A binder for this site on the regulatory protein RecX from Sunxiuqinia faced a mixed chemical problem. Acidic side chains lay right beside methionine, leucine and valine on the target's helices, so a partner had to cover nonpolar surface while leaving nearby charges paired or exposed to water. The starting point was a helical minibinder of 67 residues.

Target sequence, possibly a single domain of the protein: MEMTSKQSEVFYRAAAICSRAEKCSTDILTKLAQWEVDEMDAGVVLEQLIAEKYVDDERFARSFVKDKFRFNKWGKIKIAYQLRAKRIDSNTIETAMNEIDDEAYRETLIELIAEKNKSVKGSNSYDRKAKLIRFAQARGFEMDLIYQAMAEVLK

Starting binder: MSAVERLRRLFRRARRMNGALKDHLLRILVRAAASSDGRRRRRALALARRRLGEEGEEAFRRLVRES

Predicted complex (target, then binder):
């Protein structure tokens, strides 16, 4: 693909950003809009960044899933919601979820609930259970897994 | 089926582009069709033809008529 001098300047600036940290297509389009790059030029630049593998939404999604689970302890519902907001398609999101080991996922949820249980306050056991459920839901975990983890923690 | 829906279907068949790029290009076409700027419309028509072929060009012409 041939780029104008103006497009090339934008490309190199964006490529430098991509070199510092993994970026998805939507992140780049947002940055280009912030730089007031013409929308047609933005499309050309993004296409070239993809062609040269500076941007790869499948690679981004895999890293995002892994990092958000490992470091932020987010459940898959919250991770998927964030990826959809970034315009990453459903098949890519589903495939990226394979980065999370199923047993590690269940174990992390149990650990989160057990730790929260040490500090949760409520007027009775039902009130405290409701707070634990809301805590886990807010982190994006599936209800069936929350109930299973609750049963394990509150034997 | 509306002209926008036709363009979306054509983009879904375009396997070389990722979803965010498809959404960006579709947005360009929709905004250009609603614009009174003839140069912007002509650039968008060329984009539709280049990316989506004759079907895309015709769908964009229809979108302009509907706008």
């Amino acid at each position: 693909m041939e780029m104008t001098s103006k497009q090339s300047e934008v490309f190199y600036r964006a490529a430098a950003i991509c070199s510092r940290a993994e970026k998805c297509s939507t992140d780049i389009l947002t940055k280009l809009a912030q730089w007031e790059v013409d929308e047609m030029d933005a499309g050309v630049v993004l296409e070239q960044l993809i062609a040269e593998k500076y941007v790869d939404d499948e690679r981004f999604a895999r890293s995002f899933v892994k990092d958000k689970f490992r470091f932020n302890k987010w459940g898959k519902i919250k991770i998927a919601y964030q990826l959809r907001a970034k315009r990453i398609d459903s098949n890519t999101i589903e495939t990226a979820m394979n980065e999370i080991d199923d047993e590690a996922y269940r174990e992390t949820l149990i650990e989160l609930i057990a730790e929260k249980n040490k500090s949760v306050k409520g007027s009775n056991s039902y009130d405290r259970k409701a707070k634990l459920i809301r805590f886990a839901q807010a982190r994006g975990f599936e209800m069936d897994l929350i109930y299973q983890a609750m049963a394990e923690v509150l034997k | 089926m509306s002209a926008v829906e036709r363009l979306r279907r054509l983009f879904r068949r375009a396997r070389r582009m990722n979803g965010a790029l498809k959404d960006h290009l579709l947005r360009i076409l929709v905004r250009a069709a609603a614009s009174s700027d003839g140069r912007r419309r002509r650039r968008a028509l060329a984009l539709a033809r280049r990316r989506l072929g004759e079907e895309g060009e015709e769908a964009f012409r229809r979108l302009v008529r509907e706008s």

The binder met the target mainly through its second helix, the loop leading into it, and its third helix. Each trial made one or more replacements in the best design so far and was compared with that design. All structures and changes in binding described here were computer predictions, not laboratory measurements.

## Trial 1: N18→W, A44→L and R51→H

The binder's loop residue N18 hydrogen-bonded to target S25 and D57. In its third helix, A44 grazed target M40 and R51 formed a salt bridge with target E47. Replacing all three came out far behind in the prediction, and the starting design was kept.

The variant could not be placed on the target with confidence. Lost polar contacts or crowding by tryptophan or leucine might have been responsible, but the effects could not be separated.

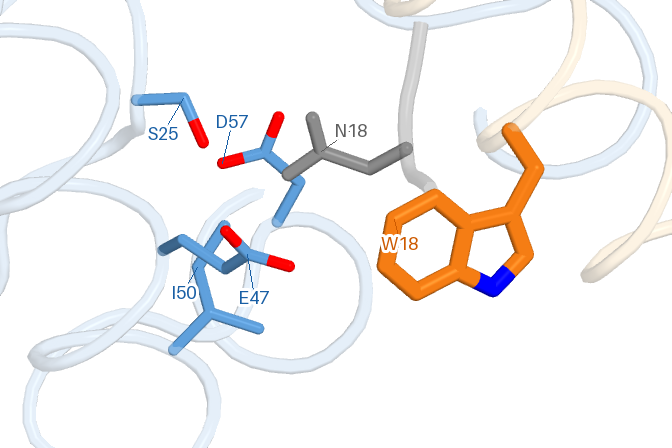
N18→W overlaid on the earlier design's pose near target S25, E47, I50 and D57, with the old side chain gray, the new one orange and target residues blue. The close-ups each come from a single predicted structure, whose polar contacts are dashed; only those that persist from model to model count as bonds in the text.

## Trial 2: H24→L

In the binder's second helix, H24 lay against target L29 and E39 and hydrogen-bonded to the backbone of E39. Leucine here was computed to be unfavorable and was not kept.

L24 touched the same residues, but its side chain could not form the hydrogen bond. Binder R27 gained a salt bridge to target E39, while binder R40 and R43 lost theirs to target E39 and D38, respectively. Histidine probably helped to position the helix by combining packing with a directional polar contact.

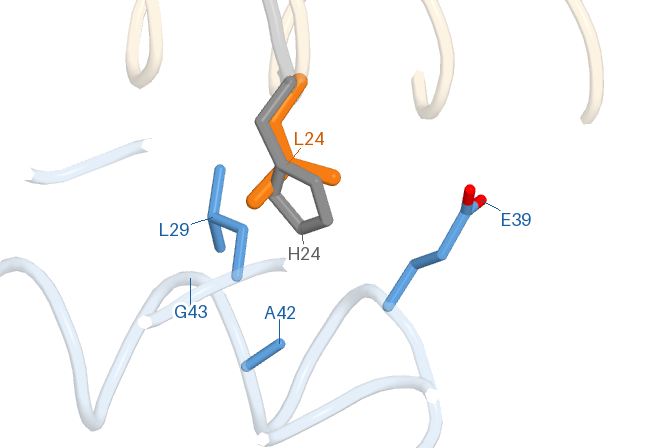
H24→L beside target L29, E39, A42 and G43.

## Trial 3: R31→N

Farther along the second helix, binder R31 formed a salt bridge with target E39. Asparagine was predicted to be tolerated, with no real gain, so arginine stayed.

The shorter, neutral side chain hardly reached E39. The bridge apparently contributed little, perhaps because binder R40 also paired with that glutamate.

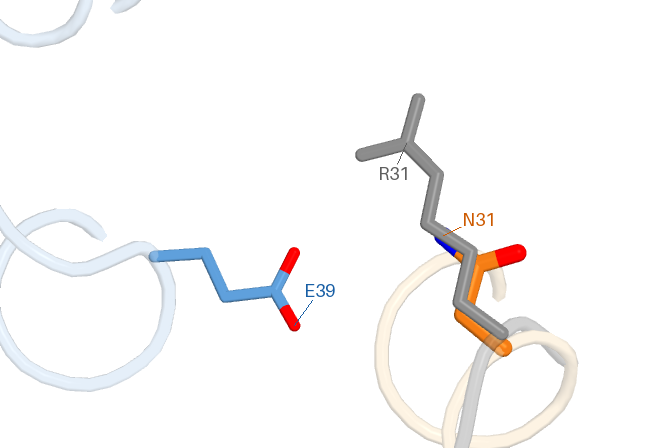
R31→N near target E39.

## Trial 4: L21→Y

Binder L21, early in the second helix, rested on target L46 and E47. The tyrosine variant came out behind in the prediction and was set aside.

Y21 kept those contacts, reached target G43 and hydrogen-bonded to E47, but binder N18 lost its hydrogen bond to target D57. The larger ring may have nudged the neighboring loop out of place, a cost that its added contacts did not repay.

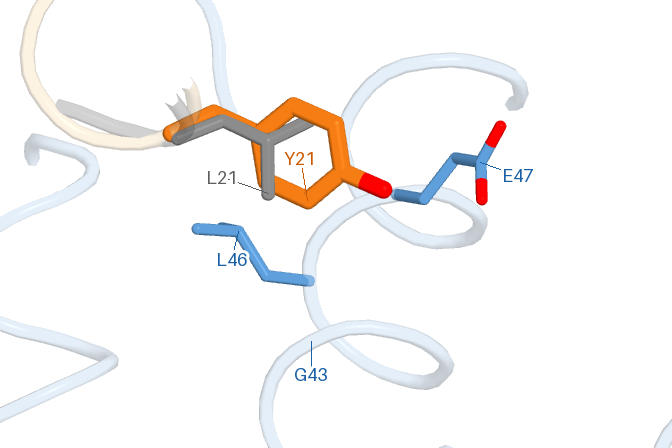
L21→Y against target G43, L46 and E47.

## Trial 5: R31→E

This replacement reversed the charge of binder R31, a salt-bridge partner of target E39. The variant came out about level in the prediction and was not adopted.

E31 put a negative charge close to E39, which would ordinarily be repulsive, but binder R27 formed a new bridge to that target residue. Neighboring arginines probably compensated, making the charge at position 31 unimportant.

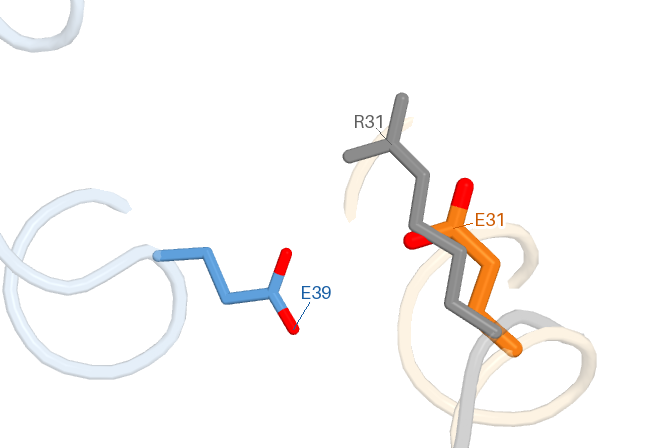
R31→E near target E39.

## Trial 6: I28→T

Binder I28, in the second helix, packed against target E39 and M40. Threonine was predicted to be advantageous, and this variant became the best design so far.

T28 retained both contacts, and binder R43 gained a salt bridge with target D41. Threonine branches like isoleucine but is smaller and more polar. It may have suited the charged surroundings better, or allowed the third helix to settle nearer the target's acidic residues.

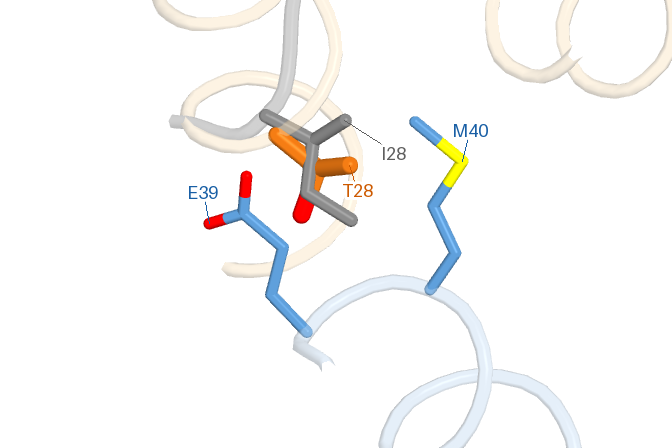
I28→T beside target E39 and M40.

## Trial 7: L21→D

Aspartate replaced binder L21, which lay on target L46 and E47. The change was computed to be highly unfavorable, and leucine remained.

No reliable binding arrangement emerged. Aspartate would have removed nonpolar cover from L46 and brought a negative charge toward E47. Together with the tyrosine result, this suggested a need for a nonpolar side chain of moderate size.

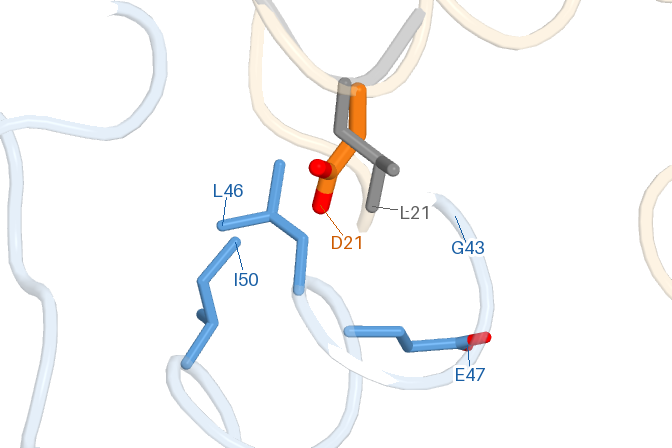
L21→D overlaid on the earlier design's pose, with target G43, L46, E47 and I50.

## Trial 8: A32→P

Binder A32, in the second helix, made only glancing contact with target M40. Proline at this position was predicted to be severely damaging and was discarded.

The variant's position on the target was uncertain. Because proline lacks the backbone NH that a helix uses for hydrogen bonding, distortion of the binder was a likelier cause than the loss of so slight a contact.

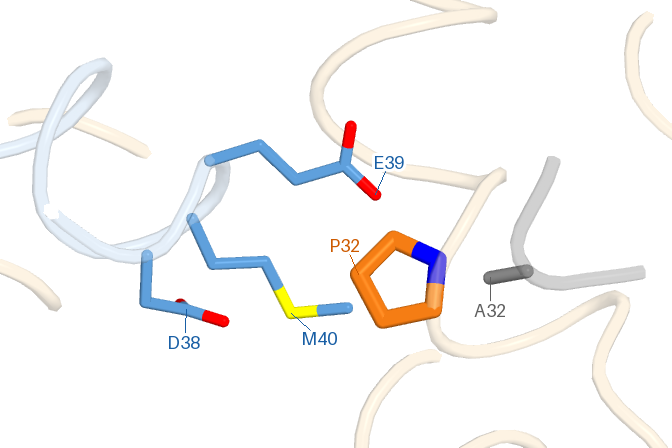
A32→P overlaid on the earlier design's pose, with target D38, E39 and M40.

## Trial 9: H24→L with T28 present

Leucine again replaced binder H24, which still touched target L29 and E39 and hydrogen-bonded to the E39 backbone. The variant came out far behind in the prediction, so histidine stayed.

L24 packed against target L29, E39 and A42, and binder L21 reached target G43. However, the backbone hydrogen bond disappeared, as did the bridge from binder R40 to target E39. Both losses had also occurred in trial 2, which suggested that extra nonpolar contact could not stand in for these polar links.

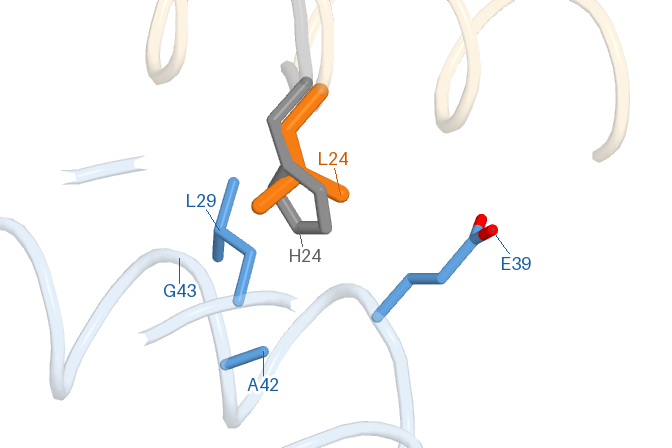
H24→L among target L29, E39, A42 and G43.

## Trial 10: R51→F

In the third helix, binder R51 formed a salt bridge with target E47. Phenylalanine was computed to be favorable, and it joined T28 in the best design so far.

F51 lay against target V44 and E47. Elsewhere, binder L21 gained contact with target G43, and binder R40 and A44 both packed against target M40. A flat ring covering valine and the glutamate's carbon chain probably seated the helix more closely than the flexible charge pair had.

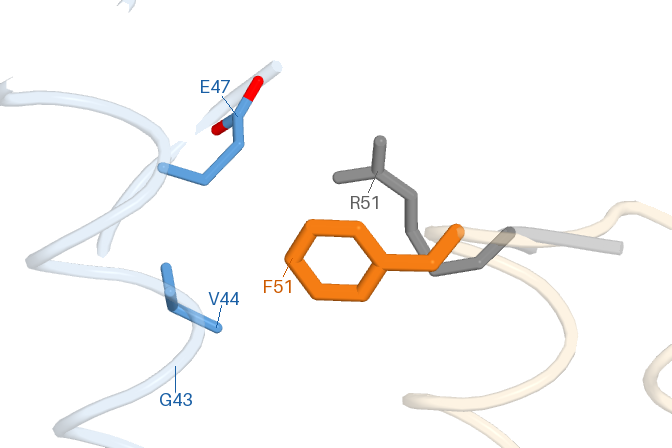
R51→F beside target G43, V44 and E47.

## Trial 11: D23→E

Binder D23, in the second helix, only brushed target R87. Lengthening it to glutamate was predicted to be tolerated but brought no clear benefit, and it was not carried forward.

E23 reached far enough to form a salt bridge with R87, while binder R40 lost its packing against target M40. The two changes may have offset each other, or the new bridge may simply have been worth little.

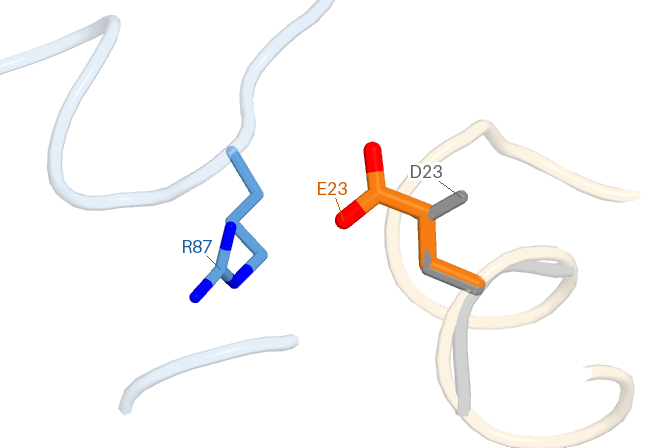
D23→E near target R87.

## Trial 12: N18→S, G19→M and D23→E

Binder N18 hydrogen-bonded to target S25 and D57, while binder G19, at the start of the second helix, and D23 made marginal contact with target D89 and R87, respectively. The three replacements together came out ahead in the prediction, and all were carried forward.

S18 kept only the hydrogen bond to S25. M19 packed against target R87 and D89, and E23 bridged to R87. Binder L21 gained contact with target I50, while binder R40 lost its packing on target M40. Methionine offered surface that glycine lacked, and serine may have eased the fit of the loop, but neither was tested alone.

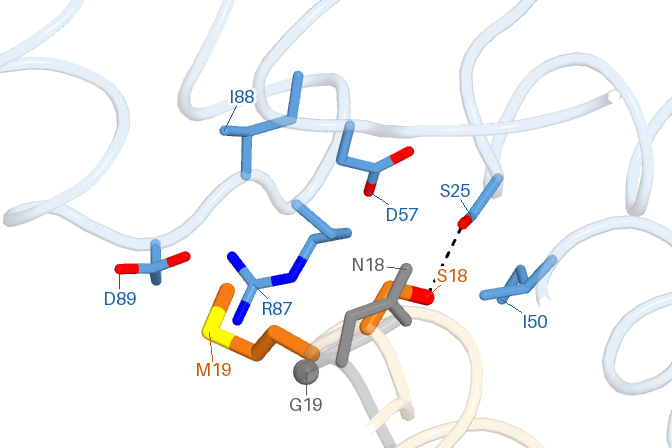
N18→S and G19→M with target S25, I50, D57, R87, I88 and D89.

## Trial 13: E23→D

Binder E23, now paired with target R87, was returned to aspartate. The two designs were roughly even in the prediction, and E23 was retained.

In this setting D23 also bridged to R87, although binder L21 lost contact with target I50. Since either acid served, the predicted gain in trial 12 probably came from S18, M19 or the two together.

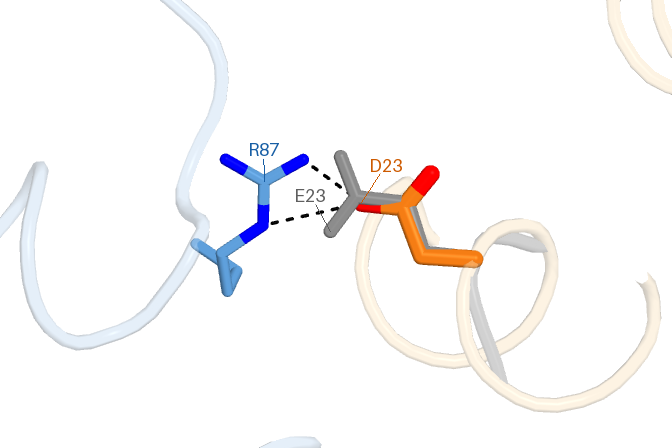
E23→D near target R87.

## Trial 14: L21→Y, R40→Y and R50→F

By now binder L21 touched target G43, L46, E47 and I50. In the third helix, binder R40 bridged to target E39, and binder R50 lay against target M1 and V44 and hydrogen-bonded to the backbone of target E2. Making all three aromatic was predicted to be highly damaging, and none of the replacements was kept.

The complex could not be modelled with confidence. Y21 had already been unfavorable alone, and the arginines' polar contacts may also have mattered, but no single replacement could be blamed.

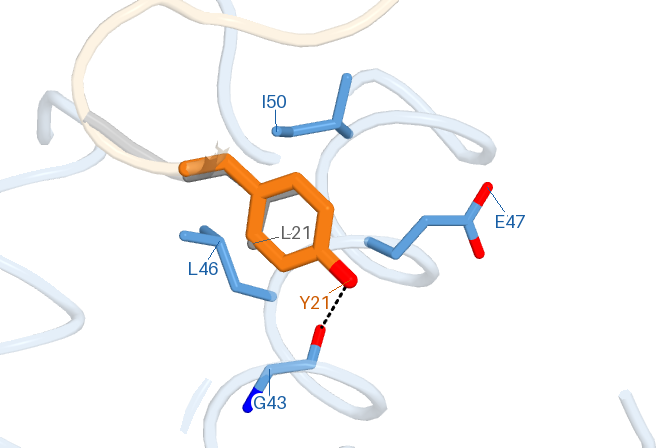
L21→Y with target G43, L46, E47 and I50.

## Trial 15: F51→L

Leucine replaced binder F51, whose ring covered target V44 and E47. This variant fell far behind in the prediction, leaving phenylalanine in place.

It had no dependable pose on the target. Nonpolar character alone was evidently insufficient, given that even arginine had supported a defined complex earlier. Leucine may have lacked both the ring's broad face and arginine's ability to pair with E47, although the size of the drop remained unexplained.

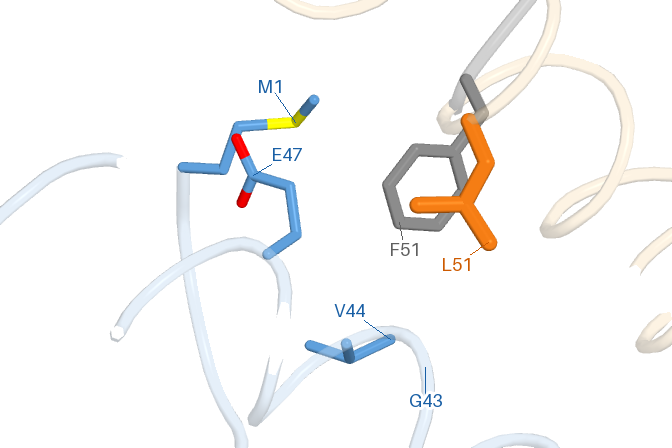
F51→L overlaid on the earlier design's pose, with target M1, G43, V44 and E47.

## Trial 16: R31→K

Binder R31, still bridging to target E39, was replaced with lysine. The change was computed to be essentially neutral, and arginine was kept.

K31 preserved the salt bridge. As asparagine and glutamate had also been tolerated, the position appeared permissive regardless of charge.

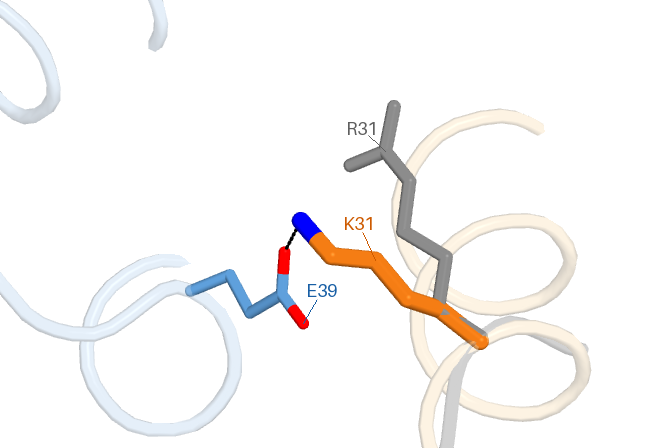
R31→K near target E39.

## Trial 17: R16→N, A20→R and R40→D

The binder's loop residue R16 grazed target I50, and binder A20, in the second helix, sat lightly against target S25, T26, L29 and R87. Binder R40 bridged to target E39. The combined replacement was computed to be strongly unfavorable and was dropped.

No trustworthy arrangement was obtained. R20 could have crowded a small space near the positive R87, and D40 could have repelled E39, but their contributions and that of N16 were not isolated.

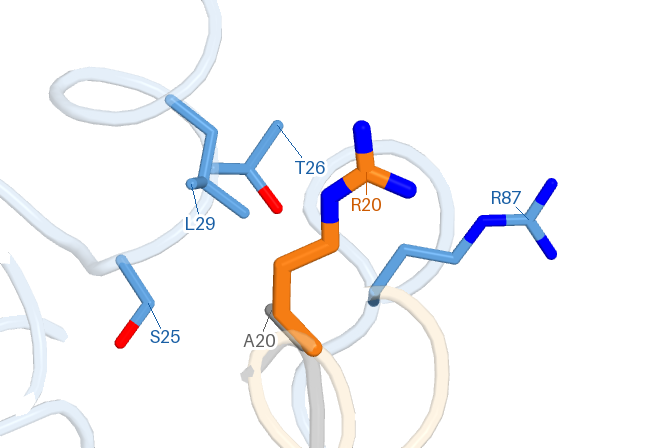
A20→R with target S25, T26, L29 and R87.

## Trial 18: A20→G

This replacement removed the methyl group of binder A20, which lightly touched target S25, T26, L29 and R87. Glycine was predicted to be very damaging, so alanine stayed.

The binder's placement became uncertain, which such light contacts did not readily explain. Glycine may have loosened the start of the helix, or left a gap that the methyl group had filled.

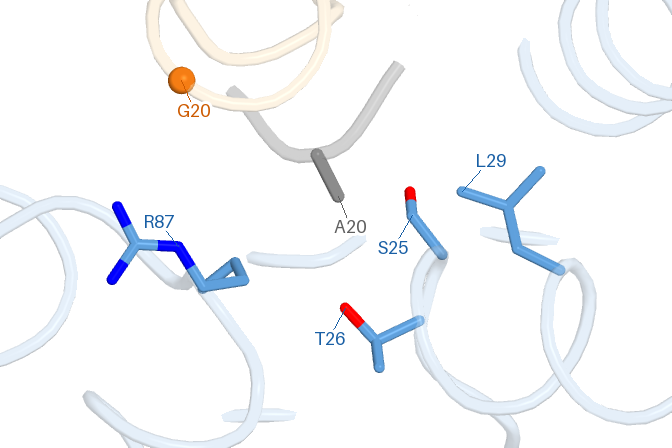
A20→G overlaid on the earlier design's pose, with target S25, T26, L29 and R87.

## The resulting design

The best design overall came from trial 12 and carried N18→S, G19→M, D23→E, I28→T and R51→F. It came out far ahead of the starting binder in the prediction, with a confidently modelled interface.

Final binder: MSAVERLRRLFRRARRMSMALKEHLLRTLVRAAASSDGRRRRRALALARRFLGEEGEEAFRRLVRES

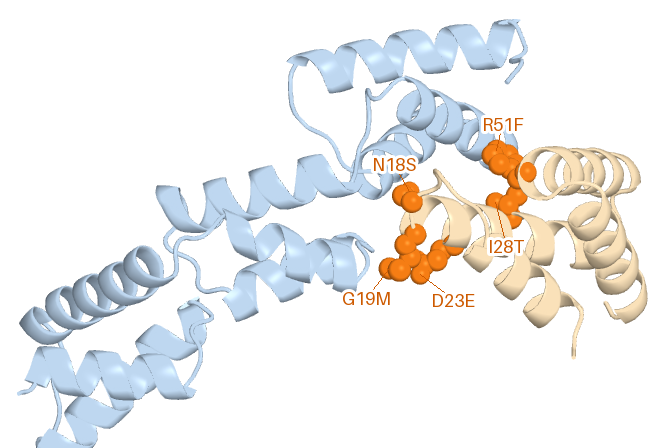
The whole final complex, with the target pale blue, the binder pale orange and side chains that differ from the start shown as orange spheres.

## What the predictions favored

On the binder's second helix, the predictions favored alanine at 20, leucine at 21 against target L46 and its neighbors, and histidine at 24, which combined packing with a hydrogen bond to the target's E39 backbone. Small, polar threonine was preferred to isoleucine at 28, beside target E39 and M40. On the third helix, phenylalanine at 51 was favored over target V44 and E47. Binder S18 and M19 were favored as a pair, facing target S25 and the loop carrying R87 and D89.

Binder R40 and R43 paired with the acidic target residues D38, E39 and D41, binder A44 and L47 covered target M40, and binder R50 reached the target's N-terminus. None of these was tested alone. Binder position 31 accepted positive, neutral or negative side chains, and position 23 accepted either acid.

The predictions argued against glycine at binder position 20, tyrosine or aspartate at 21, leucine at 24 or 51, and proline at 32. Overall, they favored side chains of fitting size and shape on intact helices, and an added salt bridge or hydrogen bond did not by itself ensure better predicted binding.